# Interface mutations in an antibody Fv against a bacterial mRNA interferase

The target is a bacterial mRNA interferase, a type of toxin that cleaves cellular RNA. The site considered here combines strands, their neighboring loops and a short helical stretch.

Target sequence: MVLSKMLNKGDICLVNFNPAKKDEIGKLRPAIILSDNQDSTIFATVVVVPLSSLVIEDNQPYRYFISKRQALEKDSDACIYEIRSLSKSRVGDKIGSVTSSELEDIRQALCDLL

Starting antibody Fv: VH: EVQLVQSGAEVKKPGASVKVSCKASGYTFTDYDMHWVRQAPGQGLEWIGYIDIDFGYTTYRRKFQGRVTMTADTSTSTVYMELSSLRSEDTAVYYCAREIEYDEDEPPDDYWGQGTLVTVSS VL: DVQVTQSPSSLSASVGDRVTITCRSSQSILENDGFTLLSWYLHKPGKAPQLLIYEISNRASGVPDRFSGSGSGTDFTLTISSLQPEDFATYYCQQDLLFKWTFGQGTKVEIK

Predicted complex (target, then binder):
Amino acid sequence: MVLSKMLNKGDICLVNFNPAKKDEIGKLRPAIILSDNQDSTIFATVVVVPLSSLVIEDNQPYRYFISKRQALEKDSDACIYEIRSLSKSRVGDKIGSVTSSELEDIRQALCDLL
Amino acid sequence: EVQLVQSGAEVKKPGASVKVSCKASGYTFTDYDMHWVRQAPGQGLEWIGYIDIDFGYTTYRRKFQGRVTMTADTSTSTVYMELSSLRSEDTAVYYCAREIEYDEDEPPDDYWGQGTLVTVSS
Amino acid sequence: DVQVTQSPSSLSASVGDRVTITCRSSQSILENDGFTLLSWYLHKPGKAPQLLIYEISNRASGVPDRFSGSGSGTDFTLTISSLQPEDFATYYCQQDLLFKWTFGQGTKVEIK
Repeated sequence: MVLSKMLNKGDICLVNFNPAKKDEIGKLRPAIILSDNQDSTIFATVVVVPLSSLVIEDNQPYRYFISKRQALEKDSDACIYEIRSLSKSRVGDKIGSVTSSELEDIRQALCDLL
Repeated sequence: EVQLVQSGAEVKKPGASVKVSCKASGYTFTDYDMHWVRQAPGQGLEWIGYIDIDFGYTTYRRKFQGRVTMTADTSTSTVYMELSSLRSEDTAVYYCAREIEYDEDEPPDDYWGQGTLVTVSS
Repeated sequence: DVQVTQSPSSLSASVGDRVTITCRSSQSILENDGFTLLSWYLHKPGKAPQLLIYEISNRASGVPDRFSGSGSGTDFTLTISSLQPEDFATYYCQQDLLFKWTFGQGTKVEIK
């Protein structure tokens, strides 16, 4: 697929997390784009937070609840502690988005971890 | 022990549909995607598409778009591939194959079903 | 769509021969953070395909060391250093791009 679409902060996209070490999230998973497509190079990285279909109550700031929406067909947790920078070539189709309020909550959760 | 067991051979007429099943066991079904690959007589391997079992997303090779549907039933750990508007060119052995888990520390095993012969005769 | 072309389409060789099969992809491998998703498969009639080489040059579990892979970018090679009677099969290179698989057309190896 030619990635002619701009990646926007708050997009939920399919992202390839392989290869993964034993305790890392792997495979193609939904993830929230936390950095926008402002980089001018074809090989710029993006910062992402993967989703997990395992929802754990009261696990903030490690996880943030994302309700099903658009093409994201399951309630999910954003796994804050699995945040990473990776190549834009790993980013596939957009399947949904988070709101500005949700982005602010995720930013706060990340700050709380640090 | 990981096993993928496919449904039996099918004989169909042109224009019909076929639905092939692939029952998985020996692992957590939702942890791995499933691919479908076919081989027509005298031809090479041809990827059809895959289904993400956990989140439910499918991707199909462009030539099959509109004719193929992949679904999964997590209660029975079974993936289905349905191919419609069958033509004689669709005569092939159809395989399910589990997505490979790449681990920096261990070489992977791959897992394939035994294959299902679908014959389309006019 | 990615296109993957193998050469030759068939060959005959004797037991003990060194056999080389080449594979060319229409697109460079993009998922390359130390991990390149080009693989080689063996396929015998009546059996499911079997993974031989993953990530260009790594042998899958249980694969004899006479099988090796090399290459980069768009050009890749499978080598069998000393052909054995059980190596009669069709060999496929396969590129994986964001879980979309593309197989080469295959190379049939006949032992004579």

All structures and changes in binding described here are computed, not measured. Numbering is sequential along each chain, not by an antibody scheme. Antibody residues are marked heavy-chain or light-chain.

## 1. Light-chain F99→S

Against the starting design, light-chain F99→S has the advantage in predicted binding. The start has no reliable bound pose, so the phenylalanine's contacts are unknown. The serine, in CDR-L3, only grazes target L28, suggesting that it helps by removing obstructive bulk. This variant becomes the current lead.

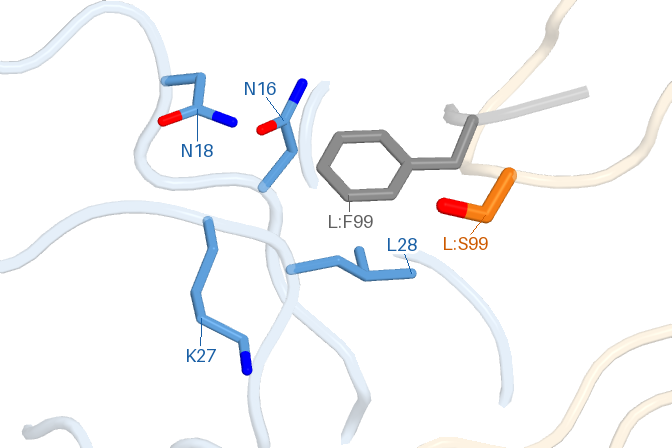
Light-chain F99→S near target N16, N18, K27 and L28, with the old side chain gray, the new one orange and target residues blue. Only one of the repeated predictions is pictured each time, with dashes for its possible hydrogen bonds; a bond that most other predictions lack is treated as absent in the text.

## 2. Heavy-chain G56→V

With heavy-chain G56→V, modelled engagement with the target likely intensifies. Both residues at this CDR-H2 position merely brush target E73, but the surroundings shift. Heavy-chain D33 and D54 gain salt bridges to target K27 and K74, respectively, and heavy-chain E104 settles against target K21. Heavy-chain I53 loses a backbone hydrogen bond to target K74, and heavy-chain Y57 leaves target A71. Valine may act indirectly, by restricting the loop's shape. The mutation is kept.

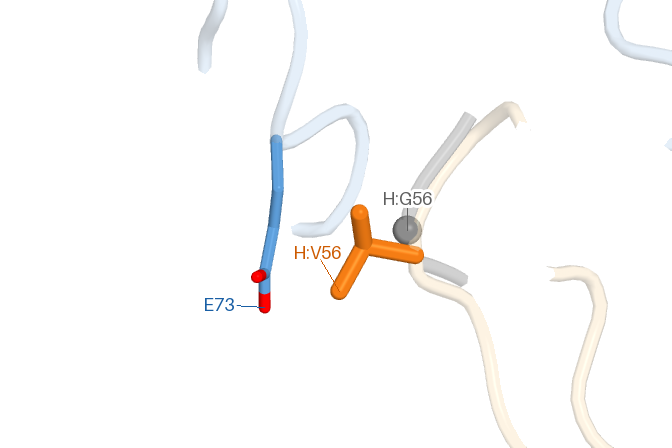
Heavy-chain G56→V beside target E73.

## 3. Heavy-chain D52→I

Heavy-chain D52→I increases predicted affinity relative to the current lead. In CDR-H2, aspartate only skims target K27 and L28, whereas isoleucine rests against target L14. A nonpolar side chain plausibly suits this leucine-bearing strand surface better than a charge does.

Heavy-chain V56 now meets target K74, and heavy-chain Y102 gains packing with target P19 and a backbone-to-backbone hydrogen bond with target A20. Heavy-chain D33 loses its salt bridge, and heavy-chain D54 its hydrogen bonds to target S53 and K74. The mutation is carried forward.

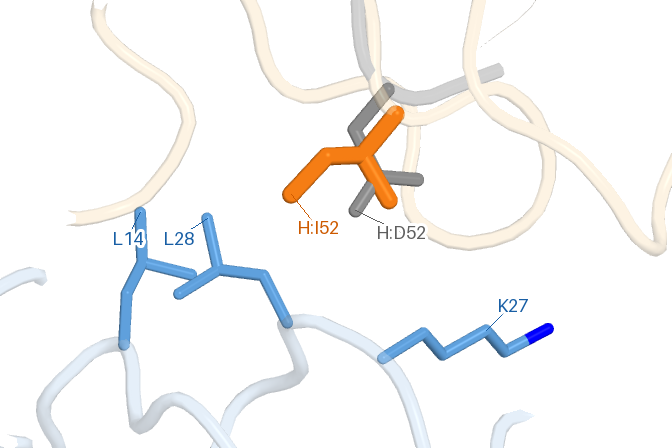
Heavy-chain D52→I with target L14, K27 and L28.

## 4. Light-chain L98→W

In terms of predicted binding, light-chain L98→W is a step backward. The CDR-L3 leucine lies against target R90. Tryptophan instead hydrogen-bonds to the backbone of target S89 and R90 and covers target V91 and G92. These added contacts do not explain the decline, though the large ring may fit awkwardly. Leucine stays.

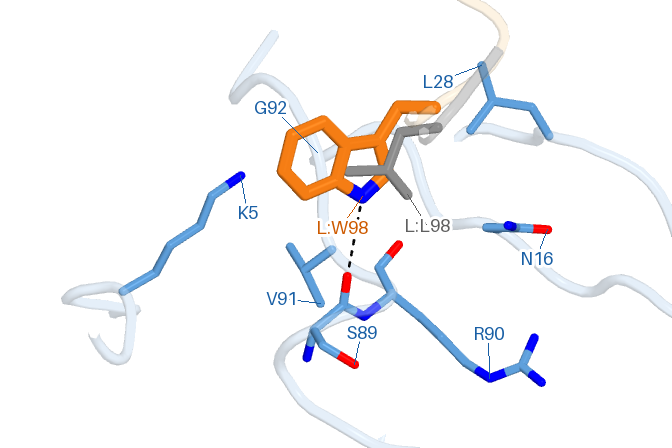
Light-chain L98→W with target residues including S89, R90, V91 and G92.

## 5. Light-chain L30→I

Light-chain L30→I appears to have little effect on computed binding. Leucine, in CDR-L1, scarcely reaches target S89, while isoleucine packs against both target S89 and M1. Contact with a potentially mobile chain end may be worth little. The current lead is unchanged.

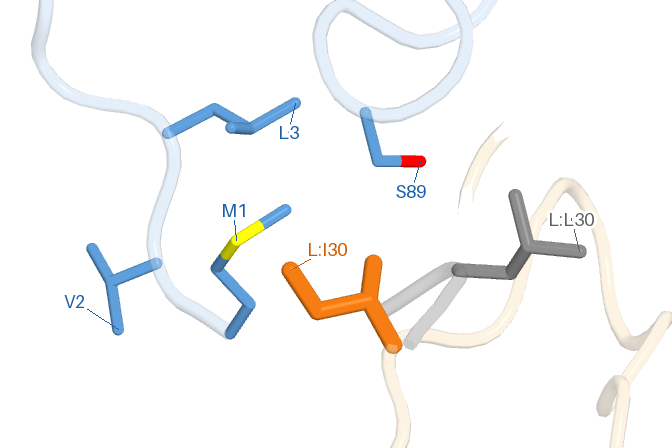
Light-chain L30→I near target M1, V2, L3 and S89, with the old binder laid onto the new pose.

## 6. Heavy-chain D103→L

Heavy-chain D103→L is predicted to be roughly neutral for binding. Either side chain at this CDR-H3 position makes only glancing contact with target A20, so leucine probably finds little surface to bury. It is not adopted.

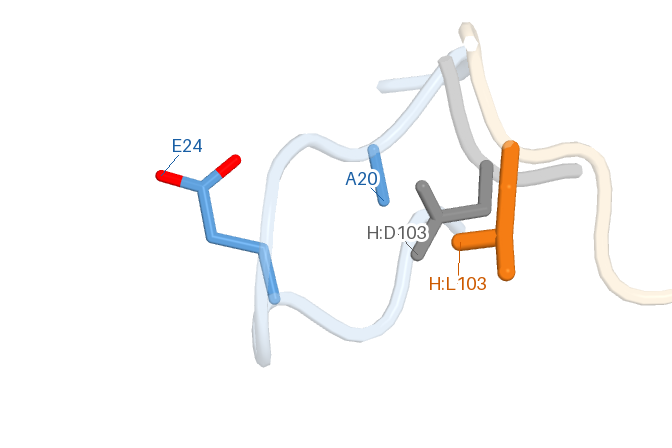
Heavy-chain D103→L with target A20 and E24.

## 7. Light-chain F35→W

Light-chain F35→W against the current lead is essentially a tie in predicted binding. The CDR-L1 phenylalanine sits against target N18 and P19, and tryptophan keeps both while adding target R90. The smaller ring seems sufficient for this target loop and is retained.

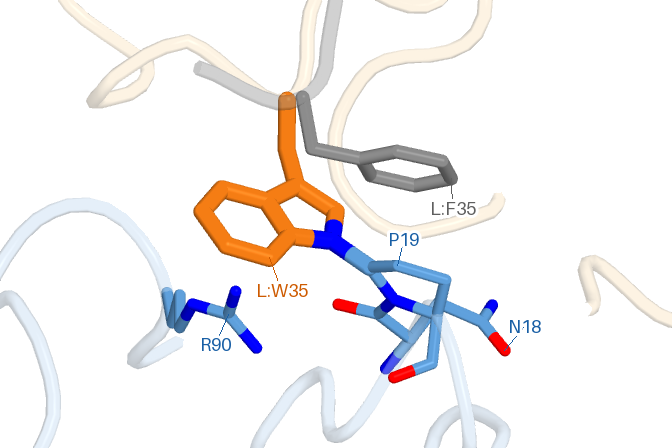
Light-chain F35→W with target N18, P19 and R90.

## 8. Heavy-chain Y57→S

With heavy-chain Y57→S, modelled engagement likely fades. The CDR-H2 tyrosine spans a nonpolar patch of target L14, A71 and I95, whereas serine hardly reaches even L14. Heavy-chain I52 picks up target L28, but heavy-chain Y102 loses its hold on target P19 and A20, and heavy-chain E104 its packing with target K21. A small polar residue probably leaves the patch poorly covered. Tyrosine stays.

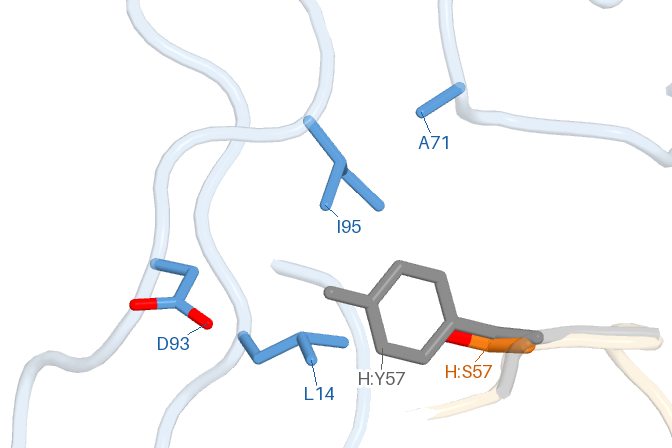
Heavy-chain Y57→S with target L14, A71, D93 and I95.

## 9. Heavy-chain D33→S

Heavy-chain D33→S roughly matches the current lead in predicted affinity. The CDR-H1 aspartate only brushes target L28, and serine makes no lasting contact, while heavy-chain Y32 and E99 gain packing with target K27. With its salt bridge already gone in trial 3, the aspartate apparently contributes little. The mutation is not kept.

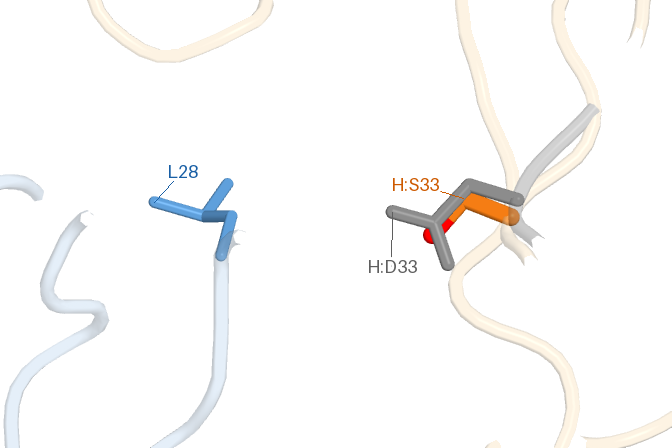
Heavy-chain D33→S near target L28.

## 10. Light-chain E31→Y

For computed binding, light-chain E31→Y is neither a clear gain nor a clear loss. The CDR-L1 glutamate grazes target S89, whereas tyrosine hydrogen-bonds to target N16 and leans on target S89 and R90. Heavy-chain F55 also gains target R29, and light-chain L98 gains target V91 and G92. The contacts do not explain the lack of benefit. The current lead stands.

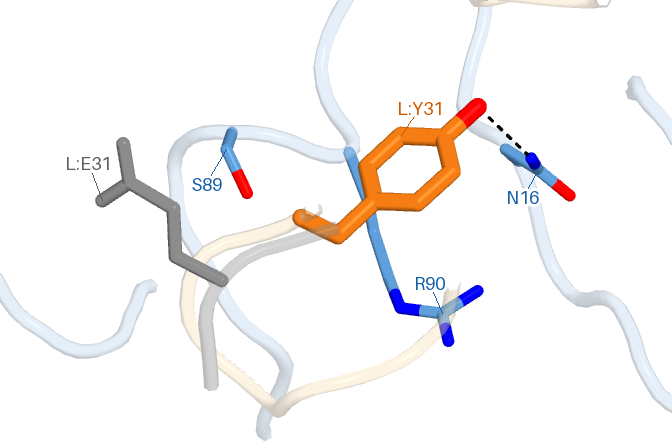
Light-chain E31→Y with target N16, S89 and R90.

## 11. Heavy-chain D103→Q

Heavy-chain D103→Q appears to leave predicted binding about the same. Glutamine lightly touches target P19 as well as A20, which aspartate already skims. Acidic, nonpolar and neutral polar residues thus perform alike, consistent with a largely exposed position. Aspartate remains.

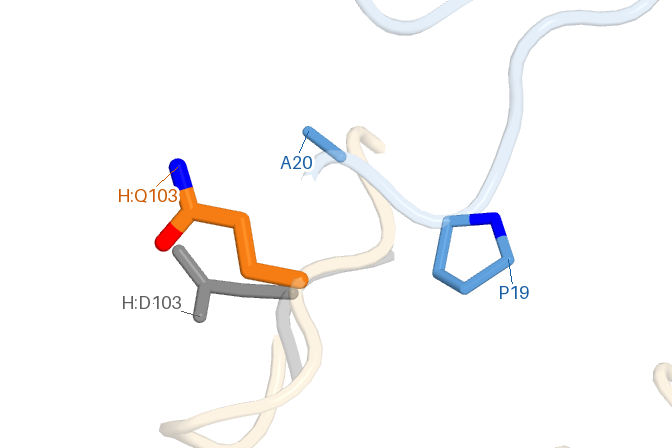
Heavy-chain D103→Q with target P19 and A20.

## 12. Heavy-chain D54→Q

Heavy-chain D54→Q is predicted to be unfavorable for binding. Both CDR-H2 residues make marginal contact with target S53 and K74. Elsewhere, heavy-chain Y57 gains a hydrogen bond to target D93, and light-chain D33 loses its salt bridge to target R90. Removing a negative charge near target K74 may be costly, although the current lead has no steady salt bridge there. The mutation is dropped.

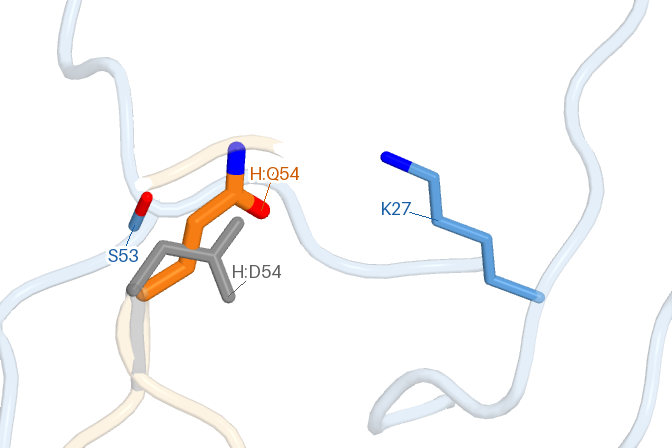
Heavy-chain D54→Q with target K27 and S53.

## 13. Heavy-chain D54→G

Between heavy-chain D54→G and the current lead, the predicted binding advantage goes to the lead. Glycine replaces the faint contacts with target S53 and K74 with a backbone hydrogen bond to S53, and heavy-chain Y32 and E99 close on target K27. Glycine and glutamine both remove the charge, which supports an electrostatic role for aspartate. It is retained.

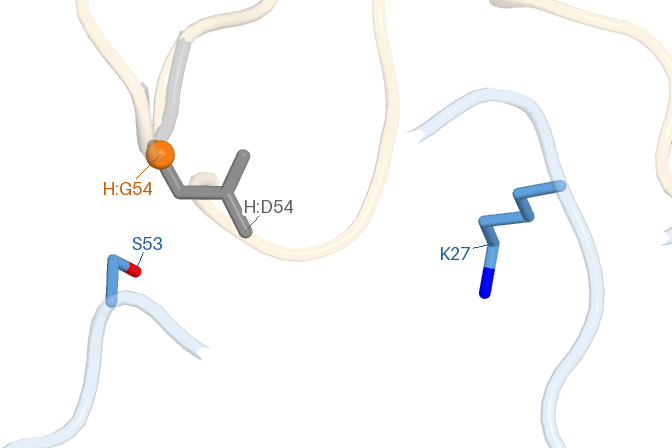
Heavy-chain D54→G with target K27 and S53.

## 14. Heavy-chain F55→L

With heavy-chain F55→L, modelled engagement likely fades sharply. The CDR-H2 phenylalanine nestles among target P30, L51, S52, S53 and L72, of which leucine keeps only P30. Heavy-chain V56 also loses its packing with target K74.

Heavy-chain D54 gains a salt bridge and a backbone hydrogen bond to target K74, and heavy-chain Y57 a hydrogen bond to target D93, but these do not compensate. The ring probably fills a pocket that leucine cannot. Phenylalanine stays.

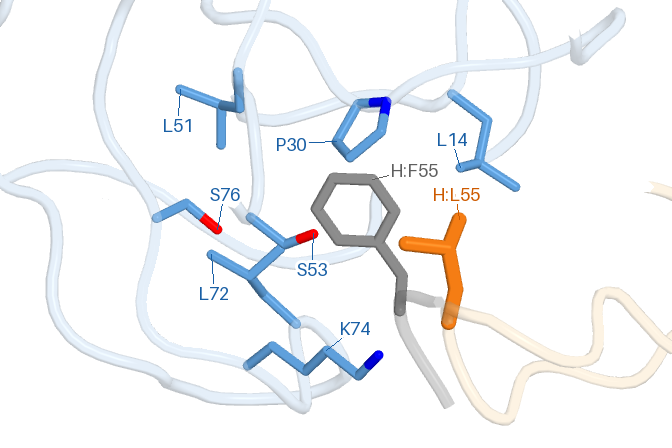
Heavy-chain F55→L with target L14, P30, L51, S53, L72, K74 and S76.

## 15. Light-chain L30→T

Light-chain L30→T leaves expected affinity about level with the current lead. Leucine's slight contact with target S89 disappears, and threonine forms no stable replacement. Together with the isoleucine result, this suggests a peripheral position. The mutation is not adopted.

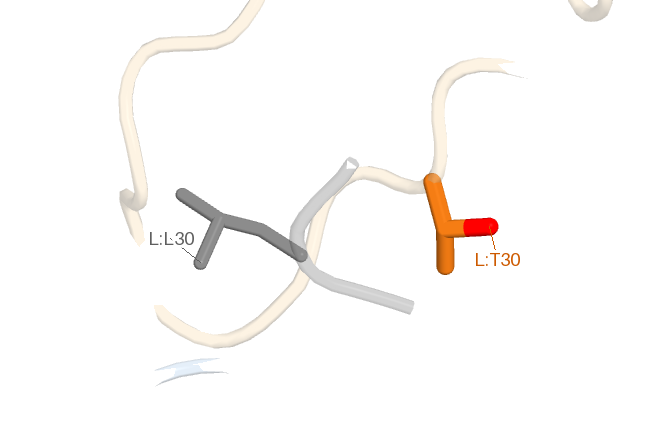
Light-chain L30→T, with the old binder laid onto the new pose and no target residue close enough to draw.

## 16. Heavy-chain Y57→I

In predicted binding, heavy-chain Y57→I brings no clear gain or loss. Isoleucine keeps tyrosine's contact with target L14 but not with A71 or I95. Heavy-chain I52 gains target L28, heavy-chain D54 gains a backbone hydrogen bond to target K74, and light-chain D33 loses its salt bridge to target R90. Set beside the serine result, this suggests that nonpolar bulk against target L14 matters more than aromaticity. The current lead stands.

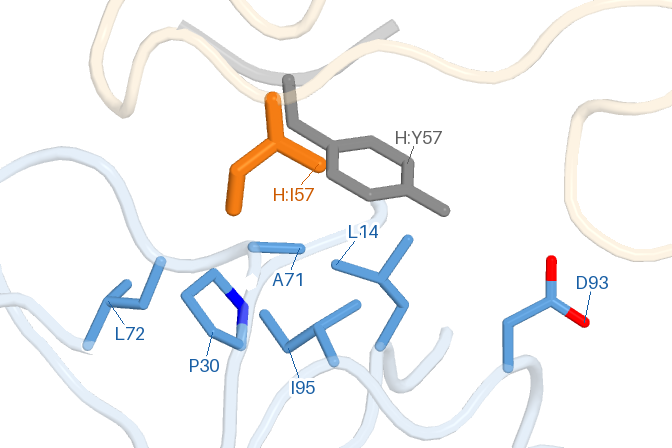
Heavy-chain Y57→I with target L14, P30, A71, L72, D93 and I95.

## The resulting design

The best design carries light-chain F99→S, heavy-chain G56→V and heavy-chain D52→I. It is predicted to bind far better than the start, with moderate confidence in the modelled interface.

Final sequence: VH: EVQLVQSGAEVKKPGASVKVSCKASGYTFTDYDMHWVRQAPGQGLEWIGYIIIDFVYTTYRRKFQGRVTMTADTSTSTVYMELSSLRSEDTAVYYCAREIEYDEDEPPDDYWGQGTLVTVSS VL: DVQVTQSPSSLSASVGDRVTITCRSSQSILENDGFTLLSWYLHKPGKAPQLLIYEISNRASGVPDRFSGSGSGTDFTLTISSLQPEDFATYYCQQDLLSKWTFGQGTKVEIK

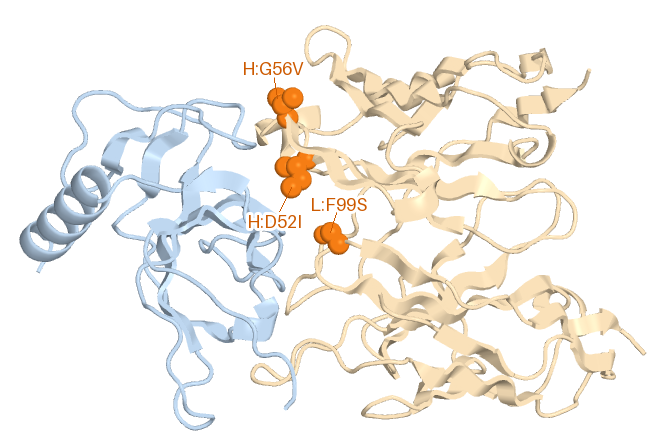
The whole final complex, with the target pale blue, the binder pale orange and side chains that differ from the start as orange spheres.

## What the target wants from a binder

The predictions favor a largely hydrophobic CDR-H2. Heavy-chain F55 supplies an aromatic ring between target P30, L51 and L72. Heavy-chain I52 and a bulky residue at heavy-chain 57, tyrosine or isoleucine, cover target L14. Near target K74, heavy-chain V56 and an acidic heavy-chain D54 are preferred. At light-chain 99, small serine is favored over phenylalanine.

Other modelled contacts surround this core. Heavy-chain Y102 and an aromatic at light-chain 35 meet the target loop around P19, heavy-chain Y50 lies on target L28, and light-chain L98 on target R90. Heavy-chain D31 makes a backbone hydrogen bond to target K27. Salt bridges join heavy-chain E104 to target K21, light-chain D33 to target R90 and light-chain K100 to target D93, though no trial mutates these pairs.

Mutations tried at light-chain 30 and 31 and heavy-chain 33 and 103 change little, even when they add contacts. The predictions disfavor tryptophan at light-chain 98, serine at heavy-chain 57, loss of the charge at heavy-chain 54 and, most strongly, trading the ring of heavy-chain F55 for leucine.